# Side-chain changes in a nanobody against an MmcQ-like protein

The target, an MmcQ-like protein from Bacteroidota: MADIIQIQELCLSLPGVEECFPFDETTLVFKVSGKMFALIPLEKDPQMMVKCDPDLAEEWRLRFEEVEPAFHMNKKHWNSVILGGTLSWERVEKMLLHSYYLVVQGLPKRLRCTLTLPDSLADYAHPQL

The starting binder, a nanobody: QVQLQESGGGLVQPGGSLRLSCAASGFTLDSGRLSWVRQAPGEGREWVSFISAKNDKTYYADSVKGRFTIARDNVKNTLYLLMDSLKSDDTAVYYCAKMESGPGGRVRHYWGQGTQVTVSS

Folding the sequences together gives this model.
């Protein structure tokens, strides 16, 4: 079972990641080189909002009850993932790393090249859930 | 200076009860996320419960739901964890924690030093 502490520890272990409250006192945000890839609304049931490939987002919403279009975000590219259900940590981890991968790939080359990225990160372009 | 200090741990038999206290000094418990986290020997940290200071909504890990109760007393500036029906699996060091927004949207983390709970026959 995934929990918020595991997500914080994983996010902060990734190259170039900082946590912040950029919108309000209750939405914890993880950014890589200034770009958001994960958000945790602290006043709601345990969940994370993560970026997702639009085709994978539709697939995962059909496969997993815990995966829904993100509240207050671009629903085409962002999922809400409920953490208190039956979704394994391994699946949550892959969804999170997929988001990090997508955001890193969208960075300007100069910023992306400053990051010491693990070789395995490319595995998360199309993660096997 | 901001400090969190846990107390109330001890040795208790299975099925027993304990109340943990976390006294806050240097700030009030009226903002942020207030949590209990535990760590058993040789294991990672496991969140136990949290309360949102803003709306007092409470959340529990499945492993403790129905047995533990988190509560906040703003007059005493203290966070509590009431633990009932204790099991050997509940043996751990219990930490009180606060996470809040700081200046410029920076995240501030505060942790206590922990209190040992041992459930043993």
């Amino acid at each position: 079972m995934a929990d918020i502490i595991q997500i914080q520890e994983l996010c902060l272990s990734l190259p170039g990641v900082e946590e912040c409250f950029p919108f309000d006192e209750t939405t914890l945000v993880f950014k890589v080189s200034g770009k958001m890839f994960a958000l945790i609304p602290l006043e709601k049931d345990p969940q994370m909002m993560v970026k997702c490939d639009p085709d994978l987002a539709e697939e995962w919403r059909l496969r997993f009850e815990e995966v829904e279009p993100a509240f207050h975000m671009n629903k085409k590219h962002w999922n809400s993932v409920i953490l208190g259900g039956t979704l394994s940590w391994e699946r949550v981890e892959k969804m999170l790393l997929h988001s990090y991968y997508l955001v890193v790939q969208g960075l300007p080359k100069r910023l992306r090249c400053t990051l010491t990225l693990p070789d395995s990160l490319a595995d998360y372009a199309h993660p096997q859930l | 200076q901001v400090q969190l200090q846990e107390s109330g741990g001890g040795l208790v038999q299975p099925g027993g009860s304990l109340r943990l206290s976390c006294a806050a000094s240097g700030f009030t418990l009226d903002s942020g996320r207030l949590s209990w986290v535990r760590q058993a020997p040789g294991e990672g940290r496991e969140w136990v419960s949290f309360i949102s200071a803003k709306n007092d909504k409470t959340y529990y890990a499945d492993s403790v739901k129905g047995r533990f109760t988190i509560a906040r007393d703003n007059v005493k500036n203290t966070l509590y964890l009431l633990m009932d029906s204790l099991k050997s699996d509940d043996t751990a060091v219990y930490y009180c924690a606060k996470m809040e927004s700081g200046p410029g949207g920076r995240v501030r983390h505060y942790w206590g030093q922990g209190t040992q709970v041992t459930v043993s026959s």

The site included a target helix carrying I4 and I5, a strand and loop running from E18 to F21, a patch around T26, L28 and L42, and a mostly charged loop from E43 to P46. Numbering is sequential along each chain and follows no antibody scheme.

All structures were computed, and every effect on binding was judged from the predicted interface rather than measured. Each step changed the reference, meaning the best binder so far.

## Step 1: F50N

F50, in the binder's CDR2, rested against target I4 and P46. For this binder, F50N was predicted to be binding-neutral, and F50 stayed. Asparagine made no lasting contact, suggesting that the phenyl ring had contributed little.

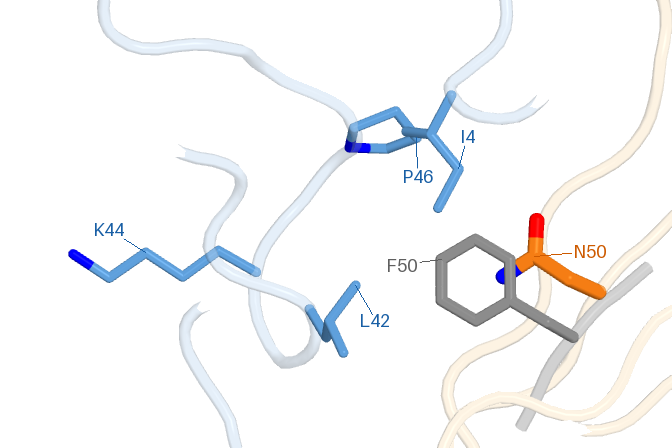
F50N near target I4, L42 and P46, with the old side chain gray, the new one orange and target residues blue. These views use one predicted model apiece and draw its polar contacts as dashes; the text goes by what most predictions agree on, which may be fewer bonds.

## Step 2: S52N+S101K

Binder S52 grazed target E43, while S101 in CDR3 lay against target F21 and E25. With both changes, the binder likely ranked above the reference, which it replaced. N52 hydrogen-bonded to the target's L42 backbone and packed against E43, while K101 kept the serine's partners. The added bond may have helped, but neither change was tested alone.

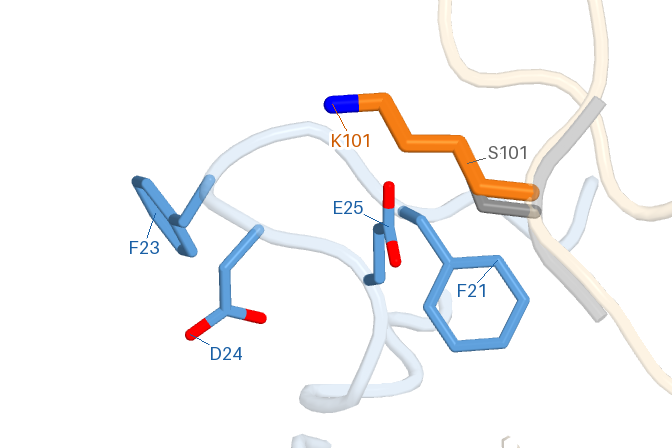
S101K beside target F21, D24 and E25.

## Step 3: N52K+V107F

Binder N52 engaged target L42 and E43, and V107 covered target E19, C20 and F21. Applied together, the changes yielded a far looser predicted binder and were dropped. The variant could not be placed reliably. Phenylalanine may have crowded the strand, though losing N52 could also have mattered.

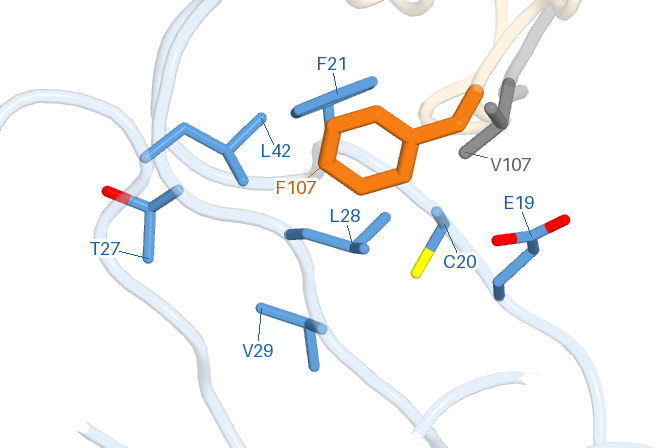
V107F laid onto the earlier pose, near target E19, C20, F21 and L28.

## Step 4: K101W

Binder K101 lay along target F21 and E25. The K101W variant was predicted to bind much less tightly than the reference, so lysine stayed. No dependable pose emerged. A rigid indole probably did not fit where small serine and flexible lysine had.

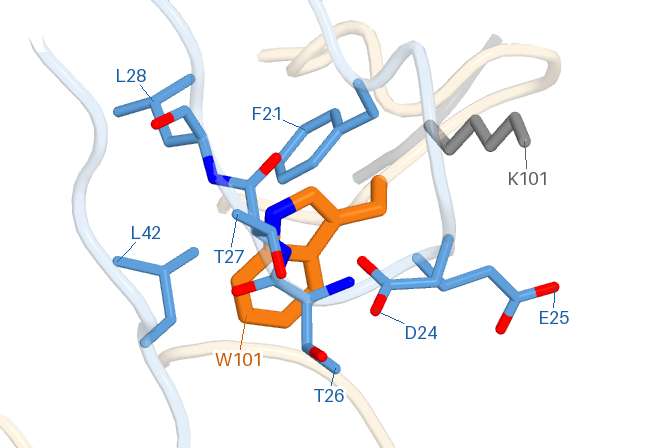
K101W superimposed on the earlier pose, near target F21, E25 and T26.

## Step 5: R106Y

Binder R106 only brushed target F21. Introducing R106Y left predicted binding steady, and the reference stood. Tyrosine found no stable partner, although binder R33 gained a hydrogen bond to the target's L42 backbone. Side chain 106 seemed to matter little in this pose.

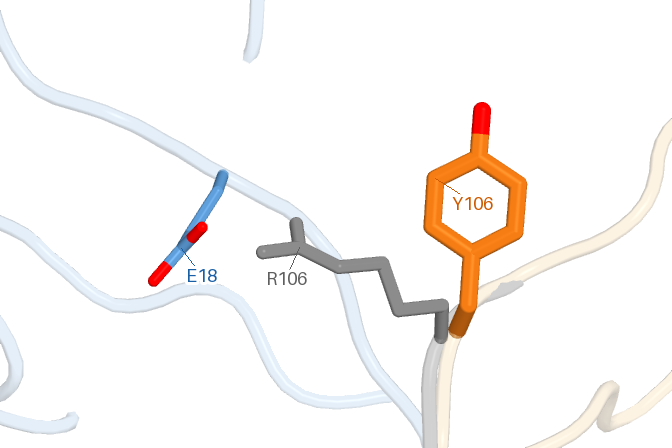
R106Y beside target E18.

## Step 6: H109S

Binder H109 leaned on target E19 and hydrogen-bonded to it. H109S greatly hindered predicted binding and was discarded. The complex had no trustworthy arrangement, perhaps because serine was too short to reach the carboxylate.

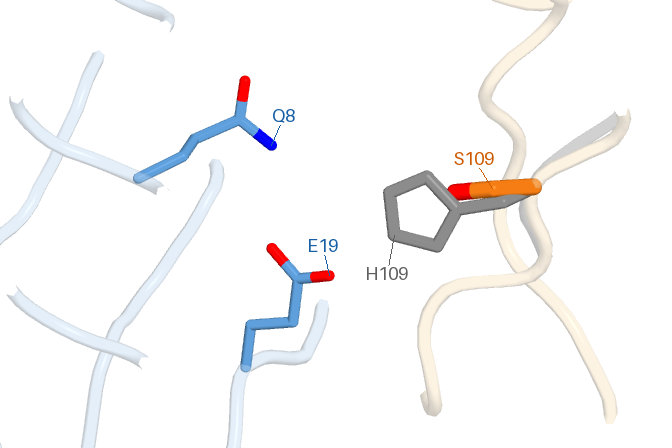
H109S with target Q8 and E19.

## Step 7: R33V

R33, in the binder's CDR1, touched target I4. With R33V, the binder was predicted to outrank the reference, and the change was kept. The pose shifted, and V33 settled against target T26 and L42. Binder W47 traded target D3 for I4, binder F50 left P46 and met L42, and binder N52 gained a hydrogen bond to E43. A compact, nonpolar side chain plausibly suited this patch better than a long, charged one.

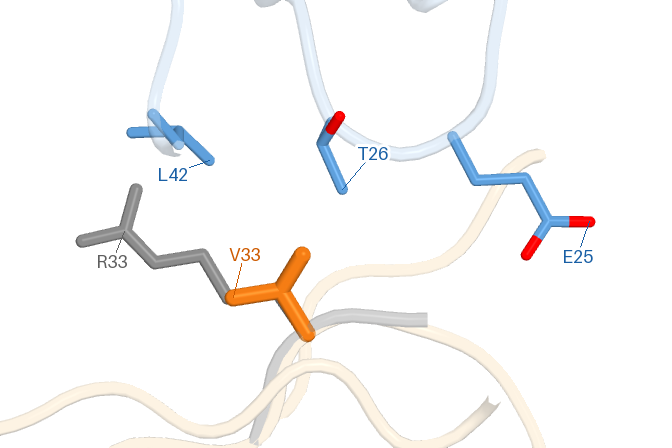
R33V near target E25, T26 and L42, with the old binder laid onto the new pose.

## Step 8: H109I

Binder H109 still hydrogen-bonded to target E19. H109I yielded a much looser binder in the prediction and was not kept. Its placement was uncertain. Since both a small polar residue and a larger nonpolar one had fared badly, histidine's bond to E19 was probably important.

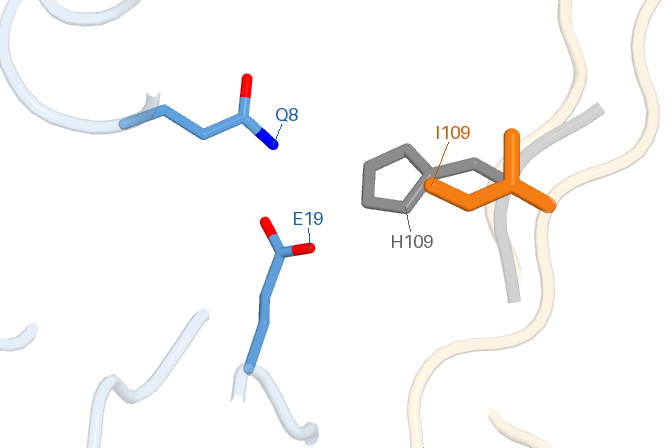
H109I with target Q8 and E19.

## Step 9: G105Y+V107K

Binder G105 and V107 made backbone-to-backbone hydrogen bonds with target F21 and E19, respectively, and V107 also packed along E19 to F21. This variant was computed to bind far less tightly than the reference and was set aside. No convincing pose was found. Either larger side chain could have disrupted the close backbone pairing.

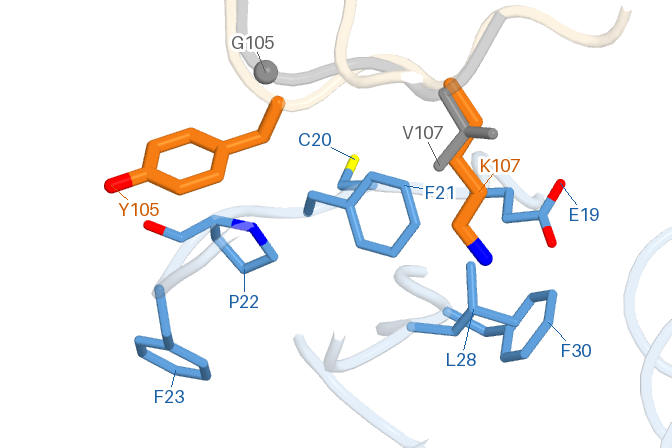
G105Y+V107K overlaid on the earlier pose, near target E19, C20, F21 and P22.

## Step 10: R106K

Binder R106 now formed a salt bridge with target E18. When R106K was introduced, modelled binding held steady, and arginine remained. Lysine preserved the bridge, so either positive side chain apparently served.

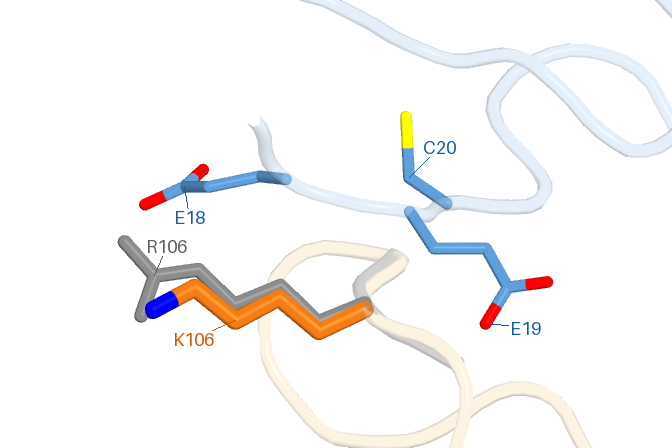
R106K near target E18, E19 and C20.

## Step 11: V33D+K57Q+M99V

Binder V33 contacted target T26 and L42, K57 skimmed target E43, and M99 met target F21 and L28. The combination severely hindered predicted binding and was rejected. Its contacts could not be assigned with confidence. Placing aspartate against leucine, near acidic target loops, may have been costly, as may shortening M99.

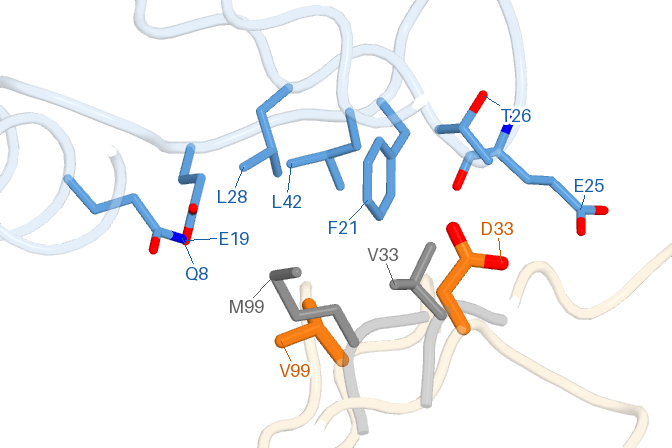
V33D+M99V laid onto the earlier pose, near target F21, T26, L28 and L42.

## Step 12: K57R+K101S+G104S

Binder K57 hardly reached target E43, K101 packed against target F21 and hydrogen-bonded to its backbone, and G104 had no regular partner. With these changes, the binder likely ranked below the reference, which was retained. R57 gained a salt bridge to E43, but S101 only grazed F21 and S104 stayed unengaged. Binder G105 also lost its backbone bond to F21. Weaker contact around F21 probably outweighed the new bridge.

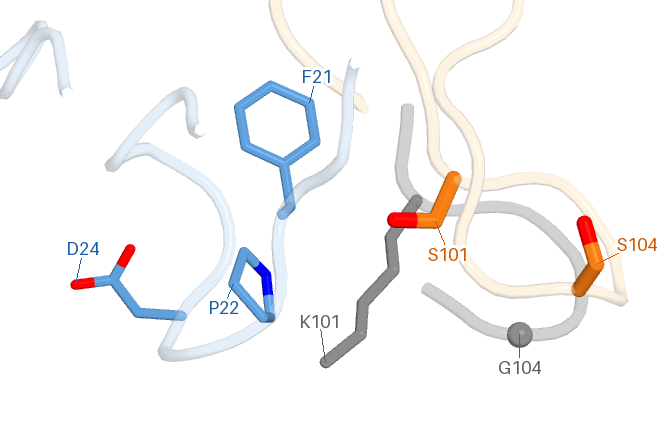
K101S+G104S beside target F21, P22 and D24.

## Step 13: F50W+K57S+Y59I

Binder F50 sat on target L42, K57 brushed target E43, and Y59 packed against E43 and hydrogen-bonded to its backbone. Together, the changes yielded a tighter predicted binder, the new reference. W50 spanned target I4 and L42 and hydrogen-bonded to the L42 backbone. I59 met target E43 and K44, while S57 had no persistent contact. Tryptophan's broader ring and NH donor offered a plausible explanation, though its share was not isolated.

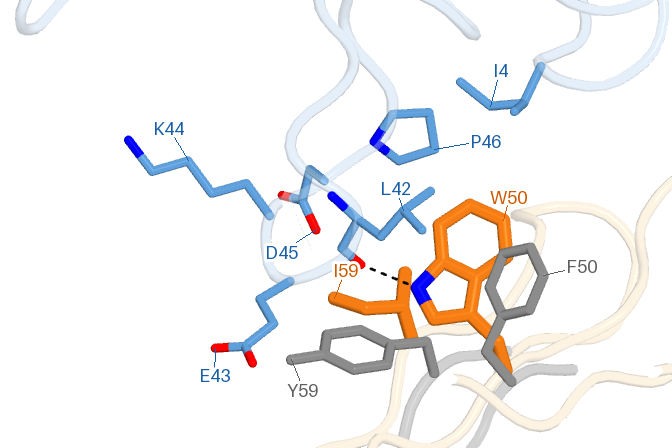
F50W+Y59I among target I4, L42, E43 and K44.

## Step 14: V33M+R106K+V107Y

Binder V33 touched target L42, R106 paired with target E18, and V107 lay along target E19 to F21. This variant was expected to bind much less tightly than the reference and was dropped. It had no reliable pose. R106K alone had been neutral earlier, so added bulk at 33 or 107 was the likelier cause.

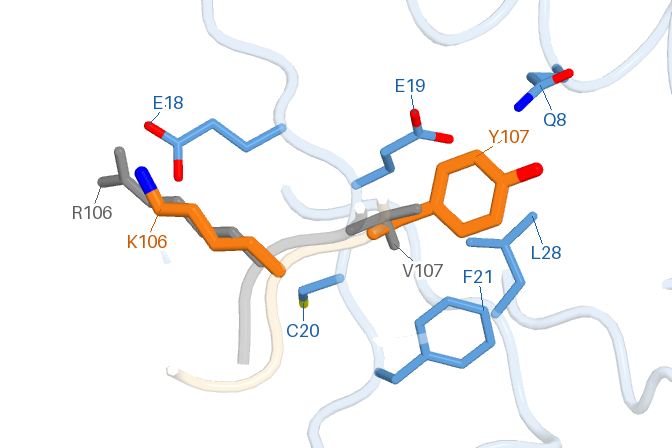
R106K+V107Y near target E18, E19, C20 and F21.

## Step 15: N52L

Binder N52 hydrogen-bonded to target E43. Introducing N52L gave tighter predicted binding, and it was carried forward. Leucine nestled against target T26, L42 and E43, and the binder's framework residues V37 and R45 gained contact with target I5. Extending the nonpolar cover over L42 apparently repaid the lost hydrogen bond.

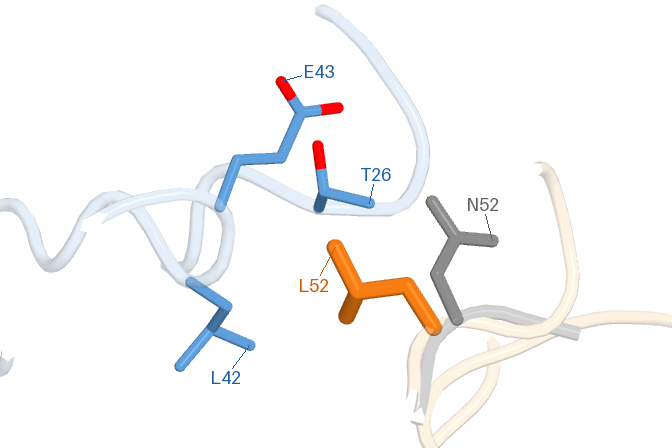
N52L with target T26, L42 and E43.

## Step 16: I59W

Binder I59 rested on target K44 and P46. For this binder, I59W hindered predicted binding, so isoleucine stayed. W59 kept only P46, and binder V37 lost target I5, although binder K54 and N55 gained contacts with target E43. The large indole may have fitted this loop less well.

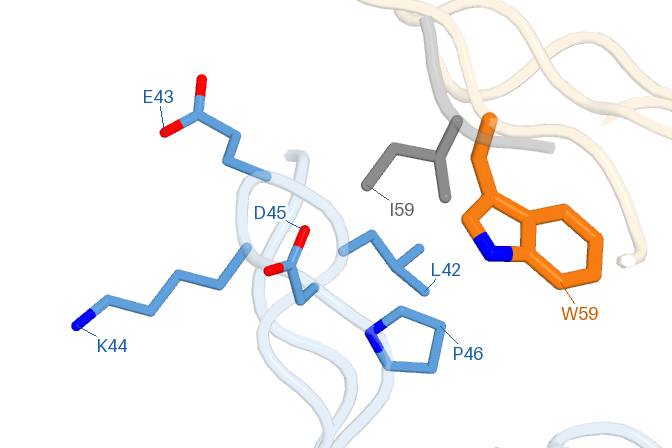
I59W beside target E43, K44 and P46.

## What the predictions favored

The best design came from step 15 and ranked far above the start in predicted binding. It carried R33V+F50W+S52L+K57S+Y59I+S101K.

Its sequence: QVQLQESGGGLVQPGGSLRLSCAASGFTLDSGVLSWVRQAPGEGREWVSWILAKNDSTIYADSVKGRFTIARDNVKNTLYLLMDSLKSDDTAVYYCAKMEKGPGGRVRHYWGQGTQVTVSS

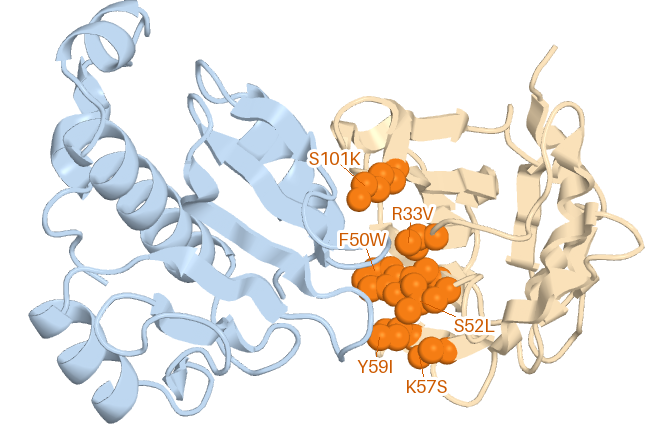
The whole final complex, with the target pale blue, the binder pale orange and side chains differing from the start as orange spheres.

Around target L42, the predictions favored nonpolar cover from the binder: compact valine at 33, leucine at 52 and, as part of a combined change, tryptophan at 50. Framework V37, R45 and W47 met the target helix at I5, while I59 suited the target's K44 and P46 better than tryptophan did.

Along target E18 to F21, they favored a closely fitting CDR3, with G105 and V107 pairing backbones, H109 bonding to E19, and flexible K101 lying against F21. Either arginine or lysine at 106 could pair with E18.

They disfavored serine or isoleucine at binder position 109 and tryptophan at 59 or 101. Larger residues at 105 or 107, and aspartate or methionine at 33, also looked risky, although that evidence came only from combined changes.